The target is a bacterial 2-amino-4-hydroxy-6-hydroxymethyldihydropteridine pyrophosphokinase.

Target sequence: MPLALIGLGSNFGQRYELLCGVVTALQREAVELIACSRVYETQPWEAPDSVPSYLNAVVLVQTELSAEQLWAFCMELEVRFGRQRGVGARLIRSIDMDLLLYEQVILRTEYLCLPHPLMHRRRFVLVPAVEIAGDYRHPLLKRTLRQLLAECPDPGWVRPYGRLFPEESACRSQSGS

Starting binder sequence: MIEKMSAKEIYKELAKYIGLKEVRKLFEKKLKSPKFLDKAYELLKKVENGEITKEEMRRALFQ

Backbone model:
């Protein structure tokens, strides 16, 4: 079954609960969670100080879905979780899901690029990604994710926030990373 | 100057008219098609302008 690396982010609403919710939902369609990073609080990339900070995490999954099917599933989850149910729908949630890597697939379309074209320049992606998949090689840049993090010019701060799911029962760390 | 909608924005707008399950199936089938997003954008404009119905758009998308 193909391996995939997925980036998760939220900067509005119940950020932590949104991250947990999408990871739970992701596991319902022949997607197996292999590892998940800690949750990090991060500086918004190239944004004014008025933009709220993000909570970010990265997950490693195994799936029978194609890269395109997995992307479409992530889009569905973004729509589903990006809206607060309730009276008046006044509480808008923000959830971003990015397909970062899918095996060693190189795909370049106007709407899906693999590897994700900006992952190597984003500390909020690389810090959690290295935690669970540091030896994963980027198929275009020919570097491990650990090497990419060491070379990353992004000055943005990234700091530990907590773990997905308070009991640590839903994720398995990749202990060799 | 006209700004094109992103794939995410087109997904969200189509979902308003044809529902999440149908849009997901459509994107799963059409994601490799380089002209699909342009076609979807043009159809969305026509529905918003009243030139076609949402059902006419649905039929065109699934061809």
């Amino acid at each position: 079954m193909p391996l995939a690396l997925i980036g998760l982010g939220s900067n509005f609403g119940q950020r932590y609960e949104l991250l947990c919710g999408v990871v739970t939902a992701l596991q319902r369609e022949a997607v197996e969670l292999i590892a998940c990073s800690r949750v990090y609080e991060t500086q918004p990339w190239e944004a004014p100080d008025s933009v709220p900070s993000y909570l970010n995490a990265v997950v490693l999954v195994q799936t029978e879905l194609s890269a395109e099917q997995l992307w479409a599933f992530c889009m569905e989850l973004e729509v589903r979780f990006g809206r607060q149910r309730g009276v008046g729908a006044r509480l808008i949630r923000s959830i971003d899901m990015d397909l970062l890597l899918y095996e060693q697939v190189i795909l370049r379309t106007e709407y899906l690029c693999l590897p994700h074209p900006l992952m190597h320049r984003r500390r909020f992606v690389l810090v959690p990604a290295v935690e669970i998949a540091g030896d994963y090689r980027h198929p275009l840049l020919k570097r491990t994710l650990r090497q990419l993090l060491a070379e990353c010019p992004d000055p943005g701060w990234v700091r530990p926030y907590g773990r997905l799911f308070p009991e640590e029962s839903a994720c398995r760390s990749q202990s060799g990373s | 100057m006209i700004e094109k909608m992103s794939a995410k924005e087109i997904y969200k707008e189509l979902a308003k008219y044809i529902g999440l399950k149908e849009v997901r199936k459509l994107f799963e089938k059409k994601l490799k098609s380089p002209k699909f997003l342009d076609k979807a954008y043009e159809l969305l404009k026509k529905v918003e302008n009243g030139e076609i119905t949402k059902e006419e758009m649905r039929r065109a998308l699934f061809q």

All structures and binding effects described here are computed, not measured.

Problem: How does the starting binder respond to R24F/S33W/P34Y?

Solution: Predicted affinity falls, and the variant cannot be placed reliably on the target. In helix 2, R24 forms salt bridges with target E29 and E76 and rests against A72 and F73, whereas S33 and P34 make little or no contact. Phenylalanine cannot pair with those acids, though any of the mutations could contribute.

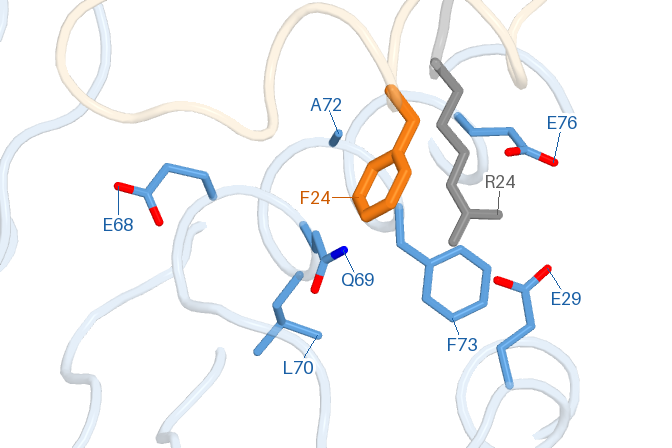
R24F overlaid on the earlier pose near target E29, F73 and E76, with the old side chain gray, the new one orange and target residues blue. Throughout, dashed lines are the polar contacts of just the one model drawn; only those that persist from model to model count as bonds in the text.

Problem: What does K12V/R24L do to the starting design?

Solution: It lowers predicted affinity and leaves the binding mode uncertain. Binder K12, in helix 1, originally lies against target V79. Valine shortens that side chain while leucine removes the charge at 24, and their effects cannot be separated.

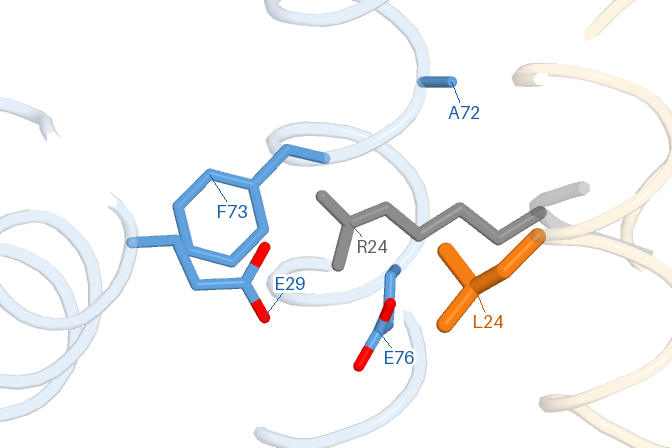
R24L overlaid on the earlier pose beside target E29, A72, F73 and E76.

Problem: How does K8I/R24I/L31F compare with the starting design?

Solution: Predicted affinity drops, with no dependable model of the complex. Binder K8 in helix 1 normally pairs with target E78 and D98, and loop residue L31 meets target E68, W71 and Y111. The isoleucines remove positive charge from both acidic patches, which could mask whatever F31 does.

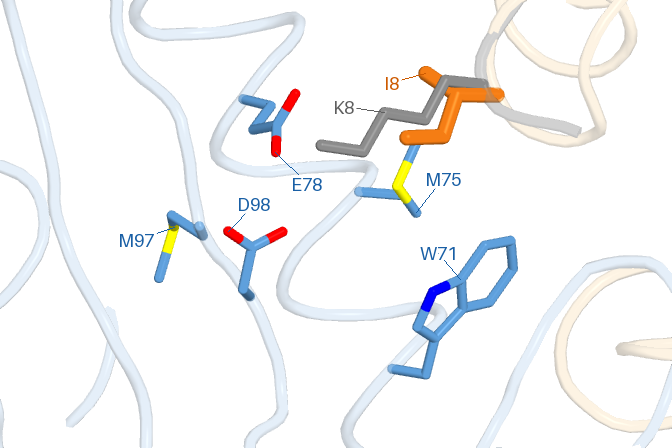
K8I overlaid on the earlier pose near target M75, E78 and D98.

Problem: What follows from R24V/L31Y/L37F?

Solution: Again predicted affinity falls, and the placement is unclear. Binder L31 and L37, the latter in helix 3, both touch target Y111 before mutation. Larger rings might crowd it, but valine's inability to make the salt bridges of R24 is also a plausible cause.

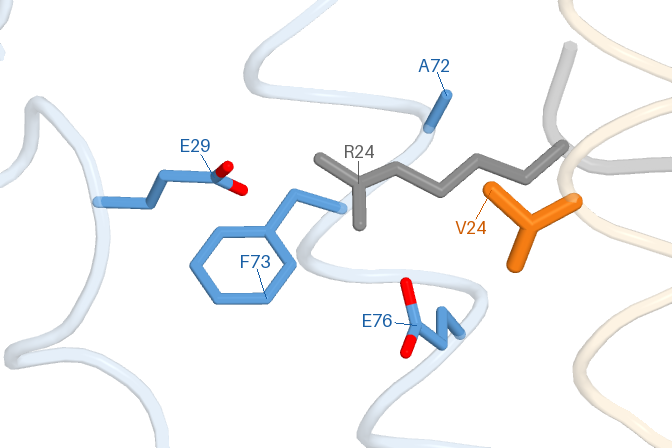
R24V with target E29, A72, F73 and E76.

Problem: What is the effect of K8F alone?

Solution: The variant has lower predicted affinity and no trustworthy docking position. Binder K8 lies along target M75 while its charged tip reaches E78 and D98. A ring might suit the methionine but cannot complement the acids, suggesting that charge matters here.

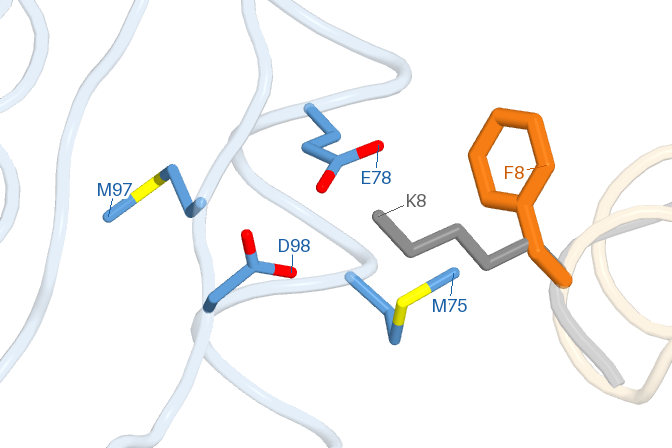
K8F overlaid on the earlier pose among target M75, E78, M97 and D98.

Problem: And R24I alone?

Solution: Predicted affinity falls, and the pose becomes uncertain. Nonpolar contact with target A72 and F73 apparently cannot replace arginine's pairing with E29 and E76. This mutation could by itself account for the decline of K8I/R24I/L31F.

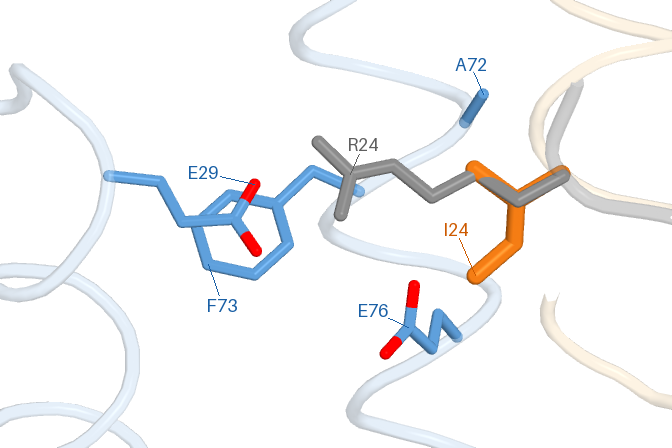
R24I overlaid on the earlier pose beside target E29, A72, F73 and E76.

Problem: How does the binder fare with A7W/F27P?

Solution: It loses predicted affinity, and no clear binding mode emerges. Binder A7 sits against target W71 and Y111, and binder F27 also meets W71. Tryptophan may be too large for the alanine's space, while proline removes an aromatic contact and may distort helix 2.

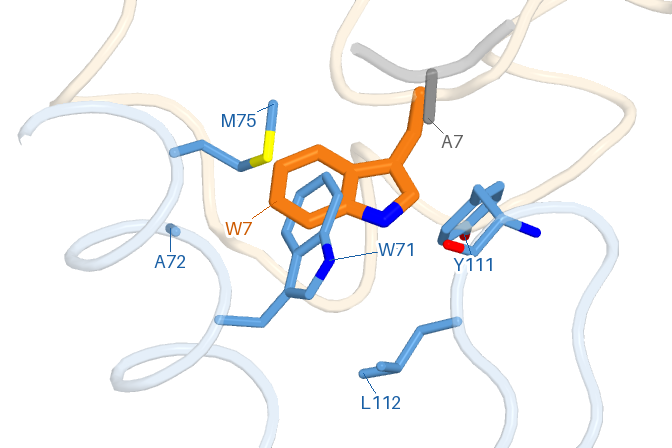
A7W overlaid on the earlier pose near target W71, M75 and Y111.

Problem: What comes of Y11W/L20N?

Solution: Predicted affinity declines, leaving the interface unresolved. Binder Y11 covers target M75, E76 and V79, with binder L20 also against V79. A bulkier ring at 11 or a polar amide at 20 could each upset this largely nonpolar fit.

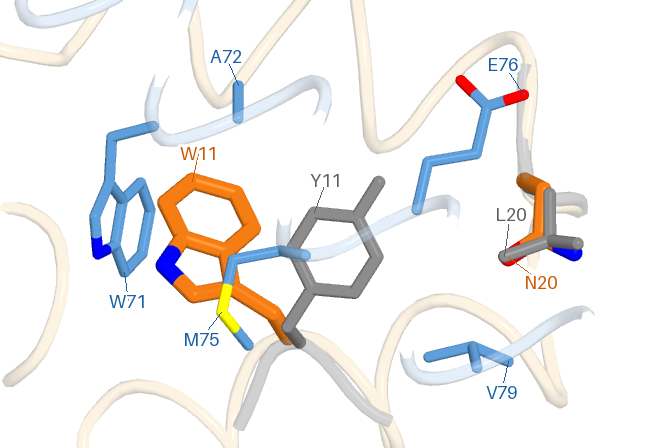
Y11W and L20N overlaid on the earlier pose near target M75, E76 and V79.

Problem: What happens with E28D?

Solution: Predicted affinity falls, and the binder has no reliable placement. Its E28, in helix 2, touches target Q69. Aspartate keeps the charge but is shorter and less favorable in helices, although this modest contact does not readily explain the result.

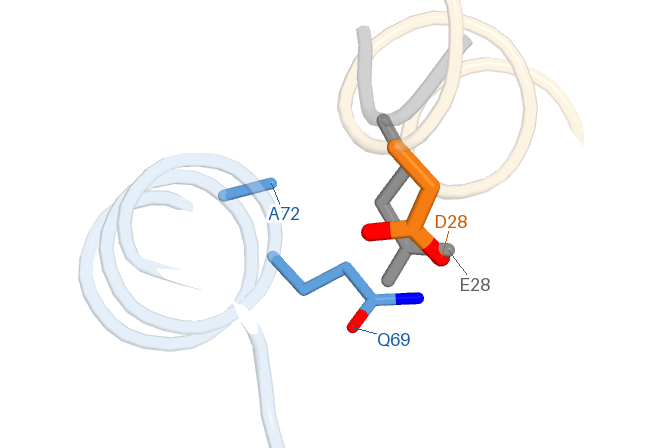
E28D overlaid on the earlier pose beside target Q69 and A72.

Problem: Which way does K8F/R24H move the prediction?

Solution: Predicted affinity goes down, with the pose again in doubt. Histidine is shorter than arginine and mostly neutral, so it is unlikely to restore the links to target E29 and E76. K8F is already unfavorable alone, so the cost of histidine remains unknown.

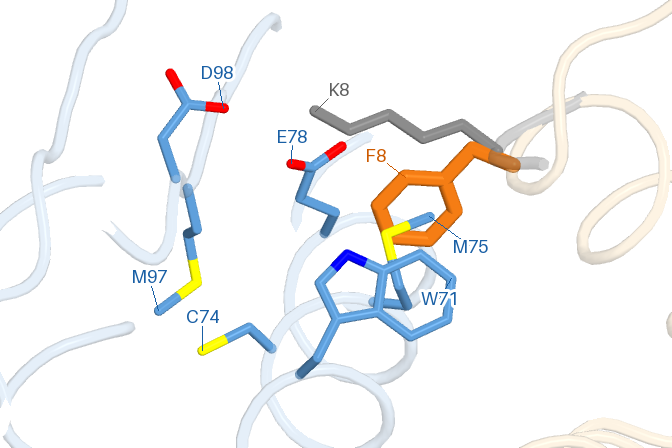
K8F overlaid on the earlier pose near target W71, M75, E78 and D98.

Problem: What does K32G do to the starting design?

Solution: Predicted affinity rises, and this variant becomes the working design. The binder's loop residue K32 has no stable target contact, and G32 only grazes target Y111. Binder E28 also loses its contact with target Q69. The contacts do not explain the gain, but glycine may let the loop turn more comfortably.

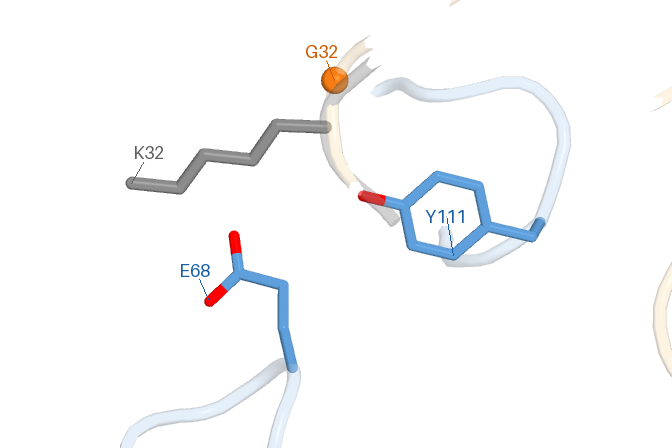
K32G with target E68 and Y111.

Problem: How does L20V/L31F affect the working design?

Solution: Predicted affinity rises sharply, and both mutations are carried forward. Binder V20 keeps the leucine's contacts with target E76 and V79. F31 reaches target W71 as well as E68 and Y111, which L31 touches in the preceding design.

Elsewhere, binder Y11 gains a hydrogen bond to the backbone of target E76, binder A15 meets target V79, and binder F27 meets target Y111. Binder D38 is also no longer close to the like charge of target E110. Closer aromatic packing is a plausible cause, though neither mutation is tested alone.

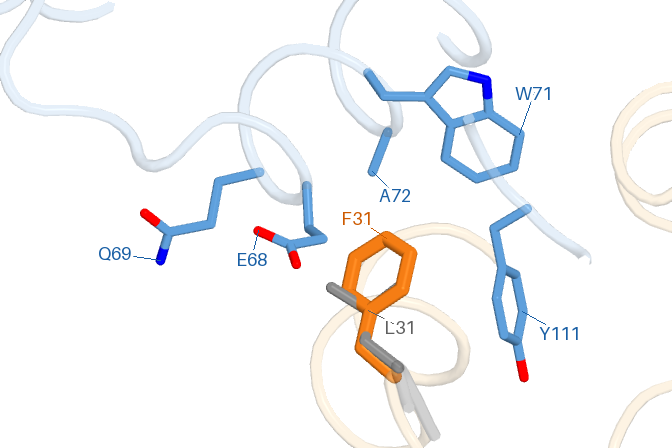
L31F near target E68, W71 and Y111.

Problem: What results from adding K8R/A15S/P34K?

Solution: There is a rise in predicted affinity, and all three mutations join the working design. Binder R8 retains lysine's contacts with target M75, E78 and D98 and adds a hydrogen bond to the backbone of M97. S15 stays against target V79, and K34 rests on target E110, which proline only brushes.

Binder K21 gains a salt bridge to target E29 and F31 reaches target L107, while binder F36 and L37 lose contact with target Y111 and E110, respectively. Arginine's extra hydrogen bonding may help, but the gain belongs to the set.

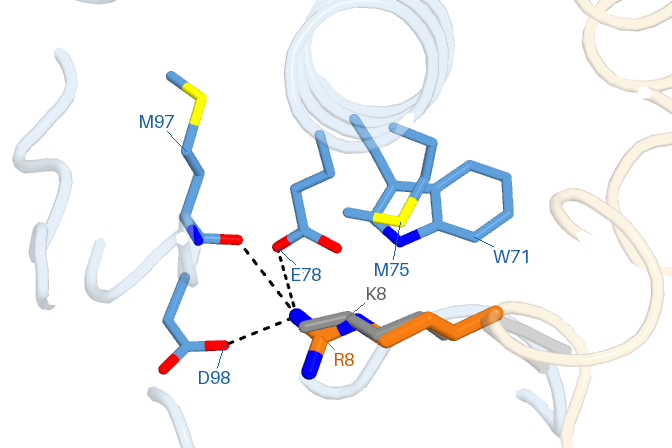
K8R with target M75, E78, M97 and D98.

Problem: How does the working design respond to K30P?

Solution: Predicted affinity falls steeply. Binder K30, at the end of helix 2, makes a backbone hydrogen bond to target Y111, whereas P30 makes only faint contact. Binder L37 regains target E110, but binder Y11 loses its contacts with target W71 and A72. Proline's constrained backbone probably alters the helix end and shifts the wider interface.

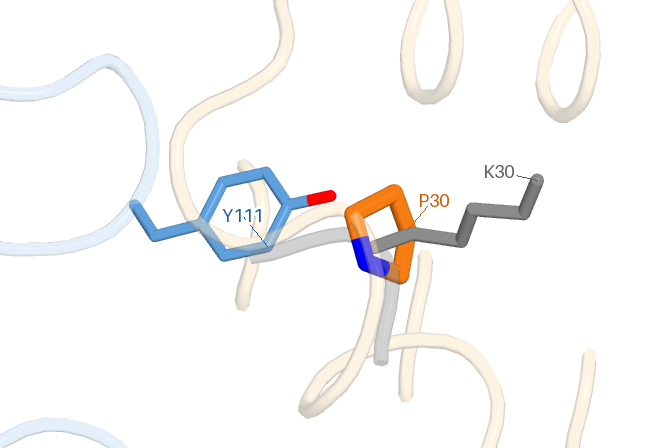
K30P beside target Y111.

Problem: What is the effect of R24K on the working design?

Solution: The fall in predicted affinity is large. Binder K24 still touches target A72 and F73 and pairs with E76, but no longer with E29. Binder K21 also loses E29, and binder Y11 loses target A72 and its hydrogen bond to the E76 backbone. Charge alone seems insufficient: arginine's longer reach and broad tip probably let it span both acids.

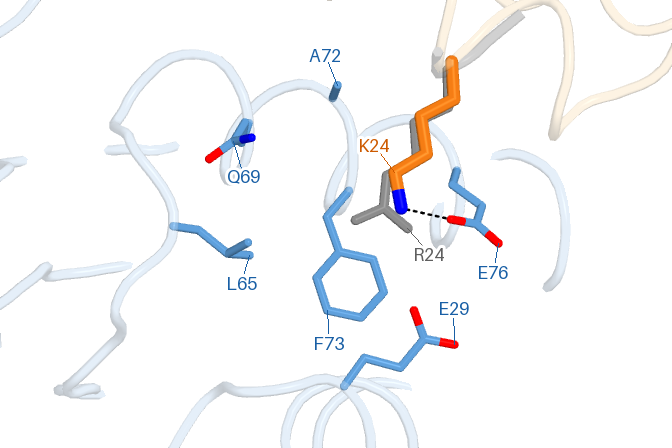
R24K near target E29, A72, F73 and E76.

Problem: What does S15M/V20Q/K21Y do to the working design?

Solution: Predicted affinity plunges, and the complex cannot be modelled with confidence. Binder S15 and V20 both sit against target V79, while binder K21 pairs with target E29 and E76, despite lying near the positive R80. Longer side chains may crowd V79, and tyrosine cannot form those salt bridges, but the individual costs are unknown.

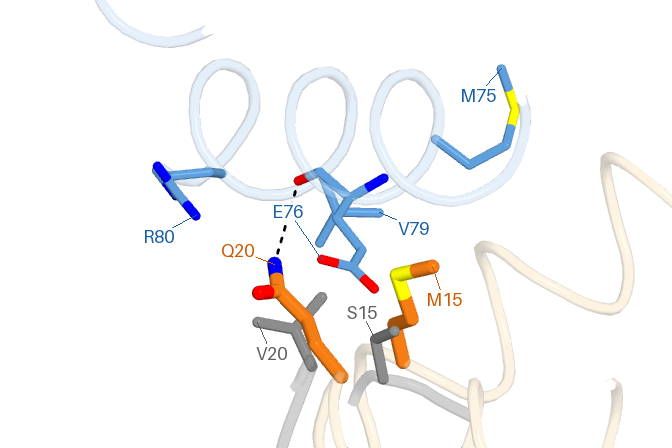
V20Q and S15M near target M75, E76, V79 and R80.

The best design overall carries K8R/A15S/L20V/L31F/K32G/P34K. It has a confidently modelled interface and much higher predicted affinity than the start.

Final binder sequence: MIEKMSAREIYKELSKYIGVKEVRKLFEKKFGSKKFLDKAYELLKKVENGEITKEEMRRALFQ

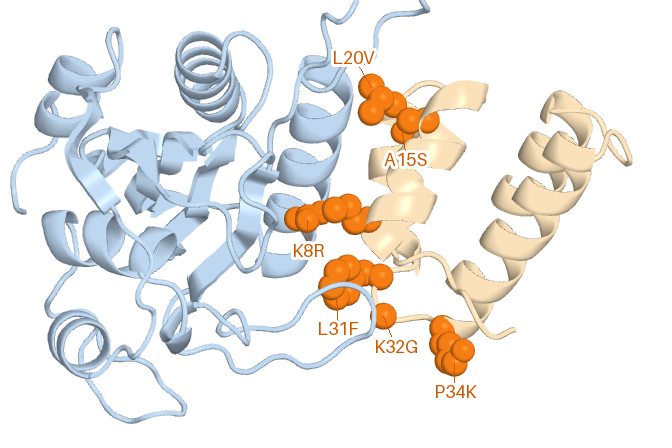
The final complex, with the target pale blue, the binder pale orange and side chains that differ from the start shown as orange spheres.

The predictions favor a binder that covers the target's nonpolar surface and meets the flanking acids with long, positive side chains. Binder position 24 wants arginine to span target E29 and E76, with K21 alongside. Position 8 wants a positive residue for target E78 and D98, and arginine there also reaches the M97 backbone. Binder K12 adds a salt bridge to target E78.

Between the acids, the best model places binder Y11 along the target helix from W71 to V79, and binder F27 and F31 against target W71 and Y111. Compact side chains at binder positions 7, 15 and 20 fit beside these rings. Glycine is favored at 32, next to backbone hydrogen bonds from binder K30 and S33 to target Y111.

The predictions argue against hydrophobic replacements at binder positions 8 and 24, lysine at 24, aspartate at 28 and proline at 30. Bulk at 7, 11 or 15, polar residues at 20 and proline at 27 also merit caution, though they are tested only in combination with other mutations.